The target is CST complex subunit TEN1 from Paramuricea clavata.

Target sequence: MASKEESEKTADVKYCQILSINEINSACLLYEDRAIRTWGKVISHDIHTQQAIVMDDAGEKLSVNTANIEPYGFTLGLYYNLIGDMVKSEKSIMTLQVRTVTCIDELDIDLFVKALELRRKFLNEKVT

Starting minibinder sequence: SFKEILDRLVLELLAALTKGNAKRDKRRLERVHRKYRAKLKRLRDEAAARGDEERFREARRAIRQADLDYDLFIQPFNQ

Here is the predicted structure of the unmutated complex.
């Protein structure tokens, strides 16, 4: 059993961190070059610049680079799950370089958030 | 209801986690997910057989919700 204690204790995360936009923005430099999963409402998408903006219910915004997924048909105003890497471009703009997006607008986001909170508490994740 | 099934899924996913064995935890999470997914698929297929389009769509949404919630719990055990 001794060898298995290491994997349980390392529930501290080196994997893709699941964070709200507010959590990302609150300590954005901490997440530079980190794999991040987040969610929010897509409020703008410019195919020519390959950029999107995602917003949470509190109005916090996250810049998203969509180059890796274009062409993609975002429906503005809907919620999406986004997975990618946080990249600092041009010194001051932290942007999620997205690899994967999924529309989650019709899902119960409150249940998802509750489930995330319960998971964090059980795993003793430091971000919580 | 689908909401009750999904609430129960989340509780069972949480209960599958233990502090003793990551490999066992992964297997238990997978088993819980398969169990609930299979139940939801049966409900979807029953709705399709009846031509109940609203319930069919609800079941499809519930399956996606189950997958979303499961993904939260399994992530630390997968790459």
């Amino acid at each position: 059993m001794a060898s298995k204690e290491e994997s349980e204790k390392t529930a501290d995360v080196k994997y893709c961190q699941i964070l709200s936009i507010n959590e990302i923005n609150s300590a954005c430099l901490l997440y530079e070059d980190r794999a991040i999963r987040t969610w929010g409402k897509v409020i703008s998408h410019d195919i020519h610049t390959q950029q999107a903006i995602v917003m949470d219910d509190a109005g916090e915004k996250l810049s998203v680079n969509t180059a890796n997924i274009e062409p993609y048909g975002f429906t503005l105003g809907l919620y999406y799950n986004l997975i990618g890497d946080m990249v600092k471009s041009e010194k001051s703009i932290m942007t999620l370089q997205v690899r994967t997006v999924t529309c989650i607008d019709e899902l119960d986001i409150d249940l998802f958030v509750k489930a995330l909170e319960l998971r964090r508490k059980f795993l003793n994740e430091k971000v919580t | 209801s689908f909401k009750e099934i999904l609430d129960r899924l989340v509780l069972e996913l949480l209960a599958a986690l233990t502090k003793g064995n990551a490999k066992r935890d992964k297997r238990r999470l997978e088993r819980v997910h398969r169990k609930y997914r299979a139940k939801l698929k049966r409900l979807r297929d029953e709705a399709a057989a009846r031509g109940d389009e609203e319930r069919f769509r609800e079941a499809r949404r519930a399956i996606r919700q189950a997958d979303l919630d499961y993904d939260l719990f399994i992530q630390p055990f997968n790459q």

All structures and binding outcomes here are computed, with each verdict resting on a predicted interface and none on measurement.

The first candidate makes four binder mutations, S1→G, L11→E, G20→D and L72→V, and predicted affinity is far lower. Of the four original residues, only L72 has steady target contacts. From the binder's third helix, it packs against target I18, F112, A115 and L116, while its backbone hydrogen-bonds to R119. The candidate has no reliable docked model, and the loss cannot be assigned to any one mutation. The starting design remains the parent sequence.

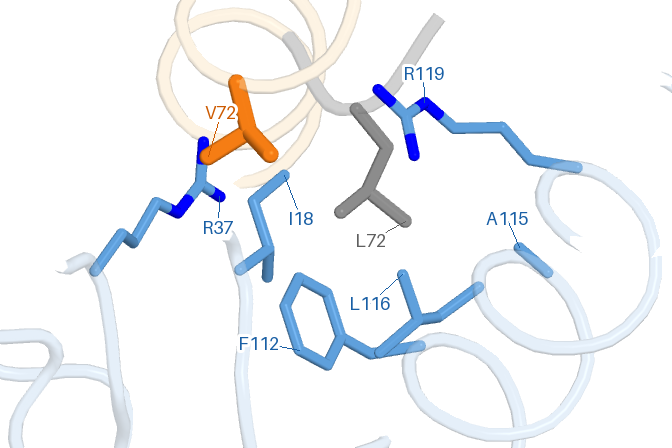
L72→V is overlaid on the parent's pose near target I18, F112, A115 and R119, with the old side chain gray, the new one orange and target residues blue. Only one of the repeated predictions is pictured each time, with dashes for its possible hydrogen bonds; the text goes by what most predictions agree on, which may be fewer bonds.

With T18→D alone, the modelled interaction gets much weaker. T18 lies in a binder loop and only grazes target F122. A charge may be unwelcome beside that aromatic ring, but the model cannot place this candidate reliably enough to tell.

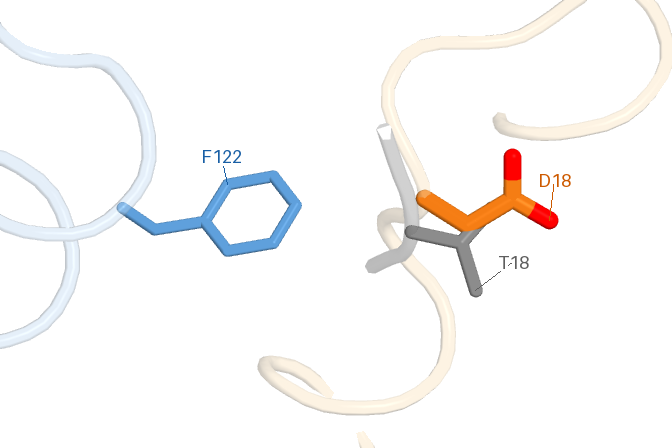
T18→D is shown beside target F122.

N21→H, in the same loop, is predicted to diminish binding sharply. N21 makes no lasting contact with the target, so lost contacts do not explain why the docking becomes uncertain.

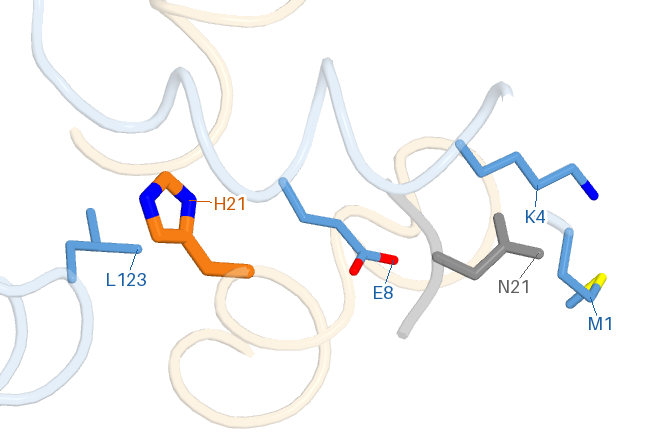
N21→H is overlaid on the parent's pose with target M1, K4, E8 and L123.

Reversing a charge in the third helix with R61→E gives far lower predicted affinity. In the parent sequence, R61 lies against target E106. The candidate has no dependable pose, but repulsion between two neighboring glutamates is a plausible cause.

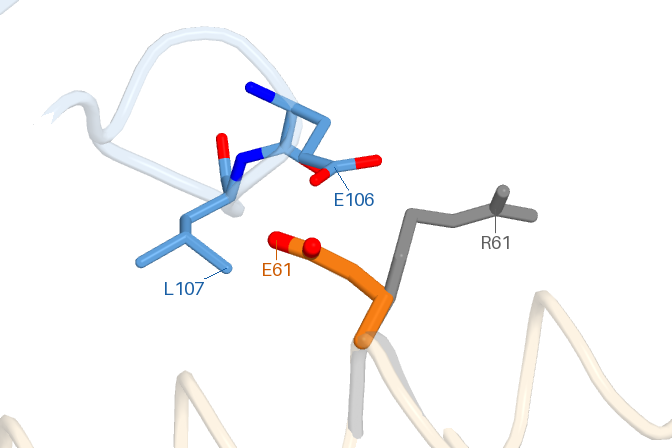
R61→E is overlaid on the parent's pose near target E106 and L107.

A22→N, in the second helix, is predicted to be very harmful. A22 merely brushes target S7, which does little to explain the loss of a trustworthy pose. Asparagine is less suited to helices than alanine, so the effect could lie in the binder's own structure.

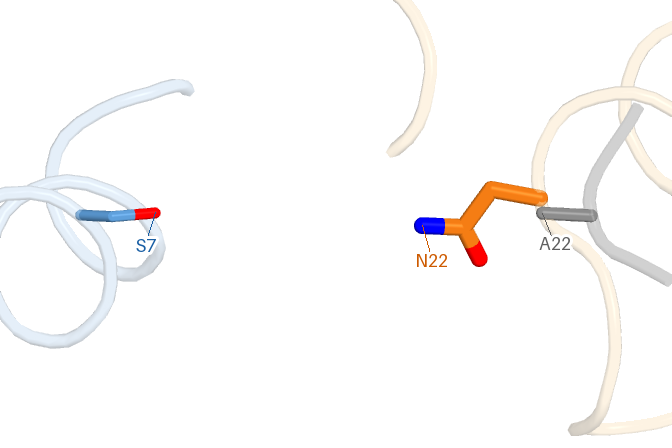
A22→N is shown with target S7.

When G20→D is tested by itself, the modelled interaction gets weaker. Neither residue at this loop position contacts the target steadily, yet the binder shifts. Its L14 gains target A115 but leaves F122, its V10 leaves A115, and its K3 loses a salt bridge to target D108. Glycine permits backbone angles that other residues resist, so the loop may need that freedom.

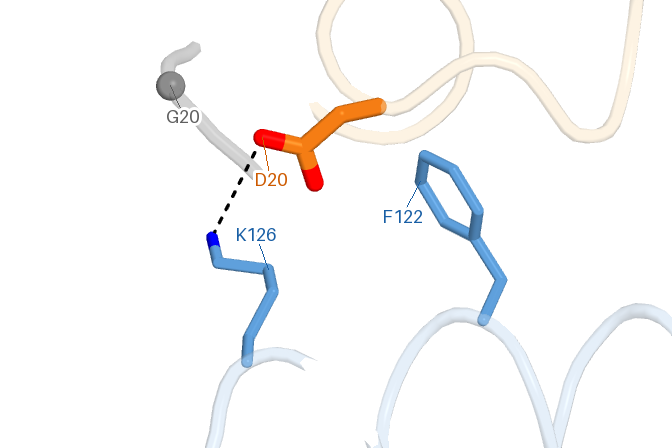
G20→D is shown near target F122 and K126, with the old binder laid onto the new pose.

R64→A is predicted to diminish binding greatly. R64, on the third helix, forms a salt bridge with target E106 that alanine cannot make, and no reliable pose remains. Together with the result at R61, this suggests that the acidic target loop favors positive charge opposite it.

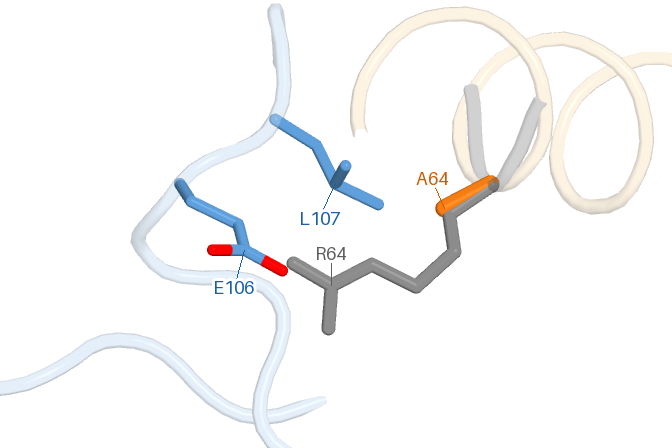
R64→A is shown with target E106 and L107.

The next candidate combines L17→G, G20→R, Q65→H and Q75→L, and its predicted affinity is much lower. In the parent sequence, L17 rests on target F122, Q65 hydrogen-bonds to the backbone of target D108, and Q75 hydrogen-bonds to target R119 and the C16 backbone. Glycine removes the packing side chain at 17, and leucine cannot supply the side-chain hydrogen bonds at 75. With the docking unresolved, their separate costs are unknown.

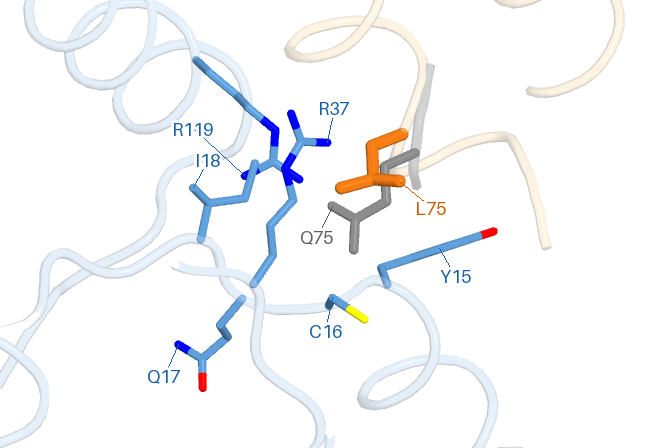
Q75→L is shown among target Y15, C16, I18 and R119.

Together, K3→H, L14→F, G20→Q and F73→Y make the modelled interaction far weaker. K3 normally pairs with target D108, L14 packs against target L118 and F122, and F73 lies on target R119. Histidine would probably give up the salt bridge, and the larger side chains might fit differently, but there is no credible pose in which to check either idea.

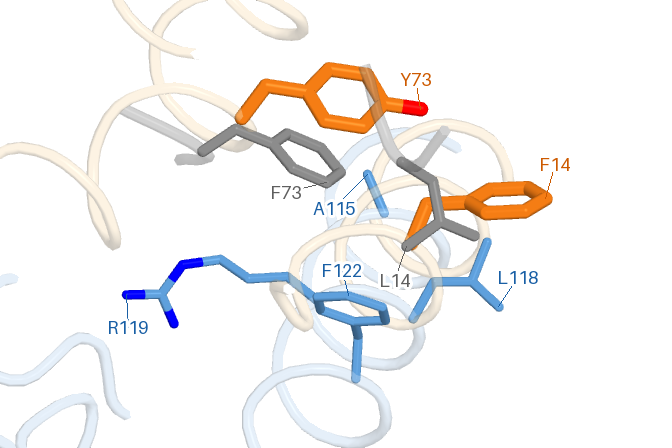
L14→F and F73→Y are overlaid on the parent's pose with target A115, L118, R119 and F122.

The combination of D7→E, G20→Y, Y70→F and L72→I is predicted to be strongly harmful. D7 only skims target L111, and G20 and Y70 have no steady contacts, whereas L72 sits in the hydrophobic patch around target F112. The docking is again uncertain and no single mutation can be blamed, although every candidate so far that replaces G20 has fared worse.

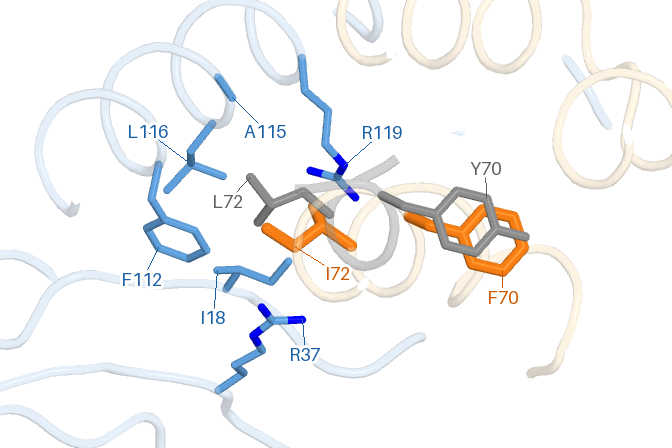
L72→I and Y70→F are overlaid on the parent's pose with target I18, R37, F112 and R119.

For L17→P, R64→N, L72→E and P76→A together, predicted affinity falls a long way. All four sites touch the target: L17 at F122, R64 at E106, L72 around F112, and P76 at Y15 and R119. Losing a salt bridge while putting a charge into a hydrophobic patch could well be costly, though no reliable complex emerges to confirm it.

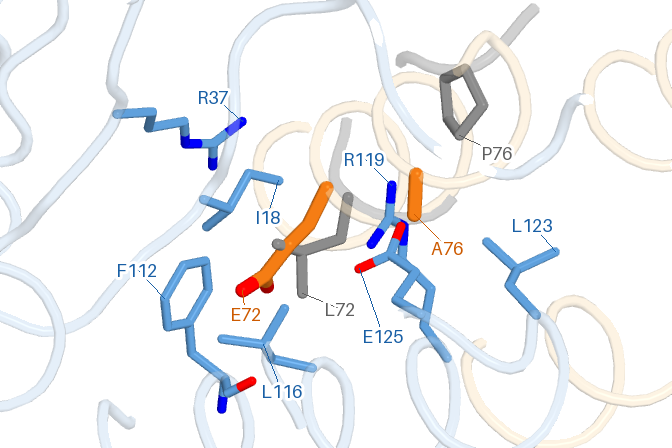
L72→E and P76→A are overlaid on the parent's pose with target I18, F112, L116 and R119.

D71→E is predicted to diminish binding. D71, on the third helix, forms a salt bridge with target R37. Glutamate keeps the charge but adds a methylene group, and the pose becomes uncertain, which suggests that reach matters as well as charge. The starting design is still the parent sequence.

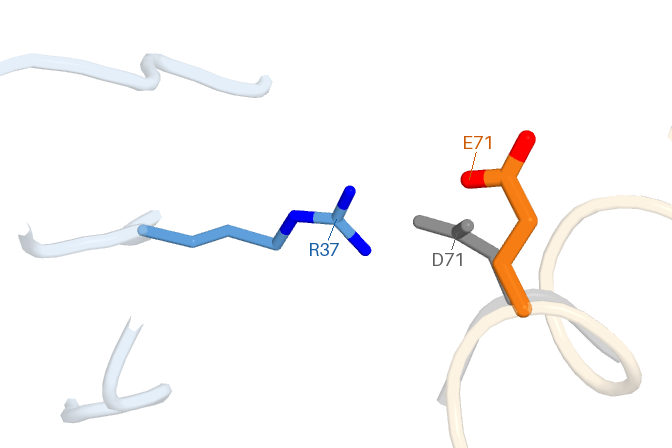
D71→E is shown with target R37.

With D69→L, the modelled interaction gets stronger. D69, also on the third helix, only grazes target L111, F112 and A115, while leucine packs against L111. Removing a negative charge from beside this nonpolar surface is a likely benefit. Elsewhere, binder K19 gains target L123, binder L72 trades packing on I18 for packing on R119, and the salt bridge from binder K3 to D108 is lost. This candidate becomes the parent sequence.

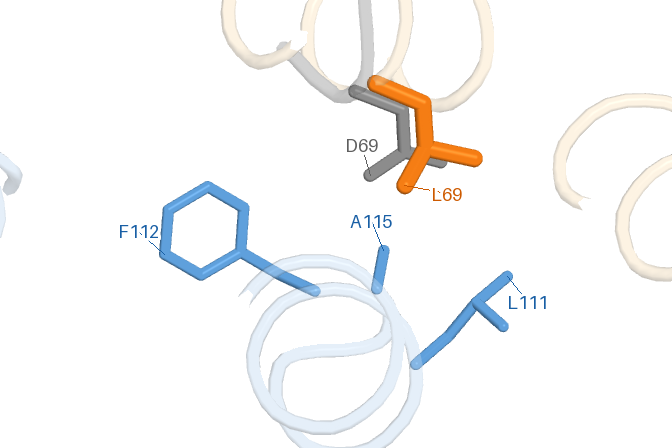
D69→L is shown with target L111, F112 and A115.

On that background, K19→P lowers predicted affinity. From the binder loop, K19 hydrogen-bonds to the backbone of target F122 and packs against F122 and L123. Proline, which cannot donate a hydrogen bond, loses these contacts and only brushes target K126. Binder L72 regains target I18, apparently without making up the loss, and K19 is kept.

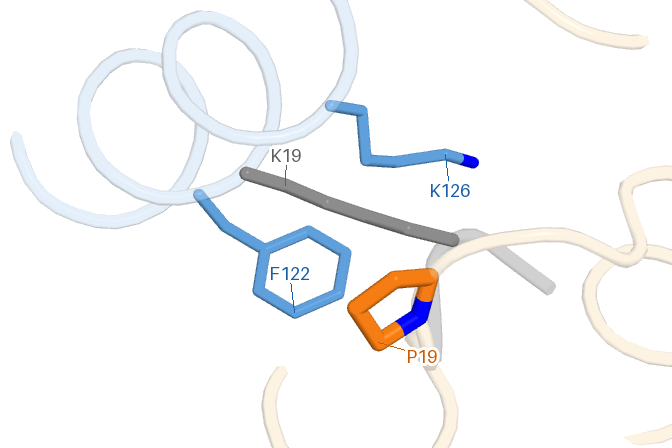
K19→P is shown with target F122 and K126, with the old binder laid onto the new pose.

A candidate carrying I5→M, L14→Y, K39→R and L72→V is predicted to boost binding. Positions 5 and 39 make no steady target contact before or after. Y14, on the first helix, keeps target L118 but leaves F122. V72 gives up target L116 and picks up I18, while retaining F112, A115 and the backbone hydrogen bond to R119. Binder F73 moves from R119 onto A115 and L118, and binder K19 loses L123.

This repacking may suit the target helix better, but no mutation can be credited alone. L72→V also appears in the first candidate, so its effect has to be read alongside the mutations that accompany it. All four enter the parent sequence.

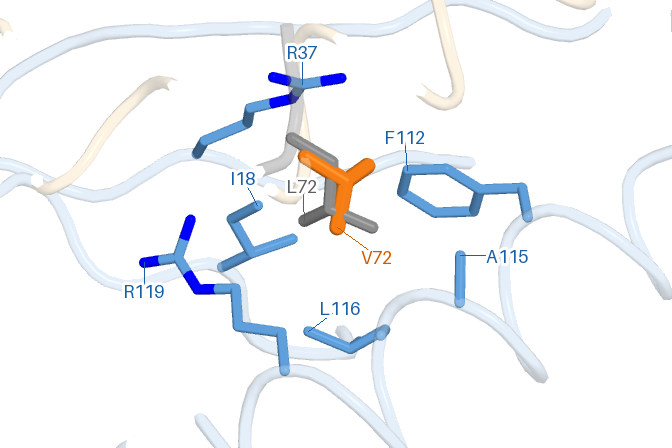
L72→V is shown among target I18, F112, A115, L116 and R119.

L69→Q is predicted to be helpful and is carried forward. Glutamine packs against target L111 as leucine did, and binder F77 gains a contact with target F122. The local contacts do not explain glutamine's advantage. Since both substitutions improve on their parents, position 69 seems to favor an uncharged side chain that reaches L111, without needing a fully hydrophobic one.

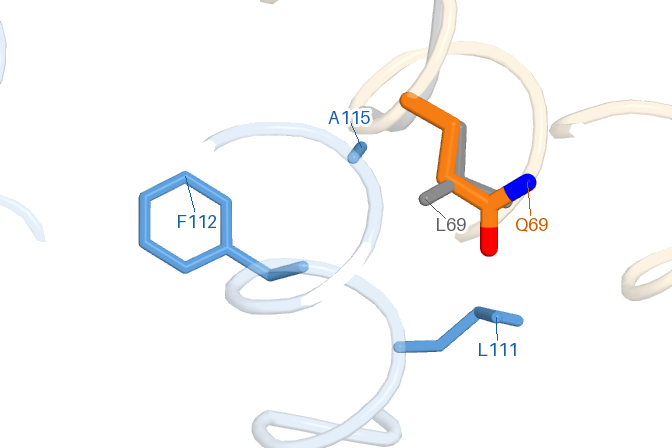
L69→Q is shown with target L111, F112 and A115.

This candidate is the best overall. It differs from the start by I5→M, L14→Y, K39→R, D69→Q and L72→V, its predicted affinity is far higher, and its interface is modelled with confidence.

Final sequence: SFKEMLDRLVLELYAALTKGNAKRDKRRLERVHRKYRARLKRLRDEAAARGDEERFREARRAIRQADLQYDVFIQPFNQ

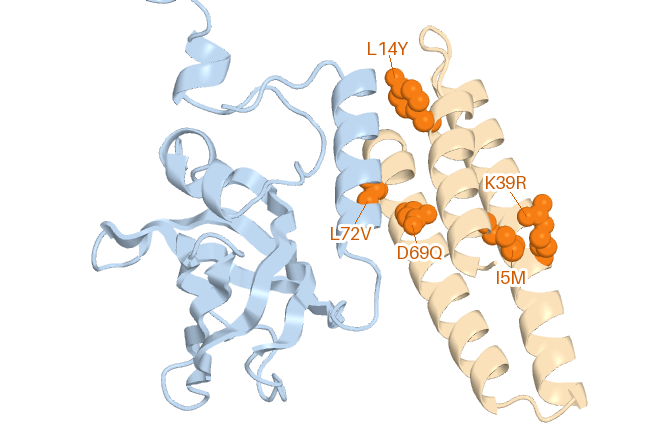
The final complex shows the target in pale blue and the binder in pale orange, with side chains that differ from the start as orange spheres.

The predictions favor a binder that covers the target helix from L111 to F122 with nonpolar and aromatic side chains. Binder V10, Y14, L68, V72 and F73 provide much of that surface, with L17 and F77 on target F122 and P76 against target Y15 and R119. Position 69 does best with a neutral residue reaching target L111, glutamine being the best of those tried.

Around this core, the models favor well-placed polar partners. Binder R61 and R64 face target E106, and binder D71 pairs with target R37. Binder K3, its salt bridge present again in the final model, pairs with target D108. Hydrogen bonds run from binder Q65 to the D108 backbone, from Q75 to R119, and from K19 to the F122 backbone.

The predictions argue against reversing the charge at binder position 61, trimming R64, lengthening D71 or keeping aspartate at 69. They also favor leaving binder residues 18 to 22 alone, since every substitution tried there lowers predicted affinity, even where the original residue has little or no contact with the target.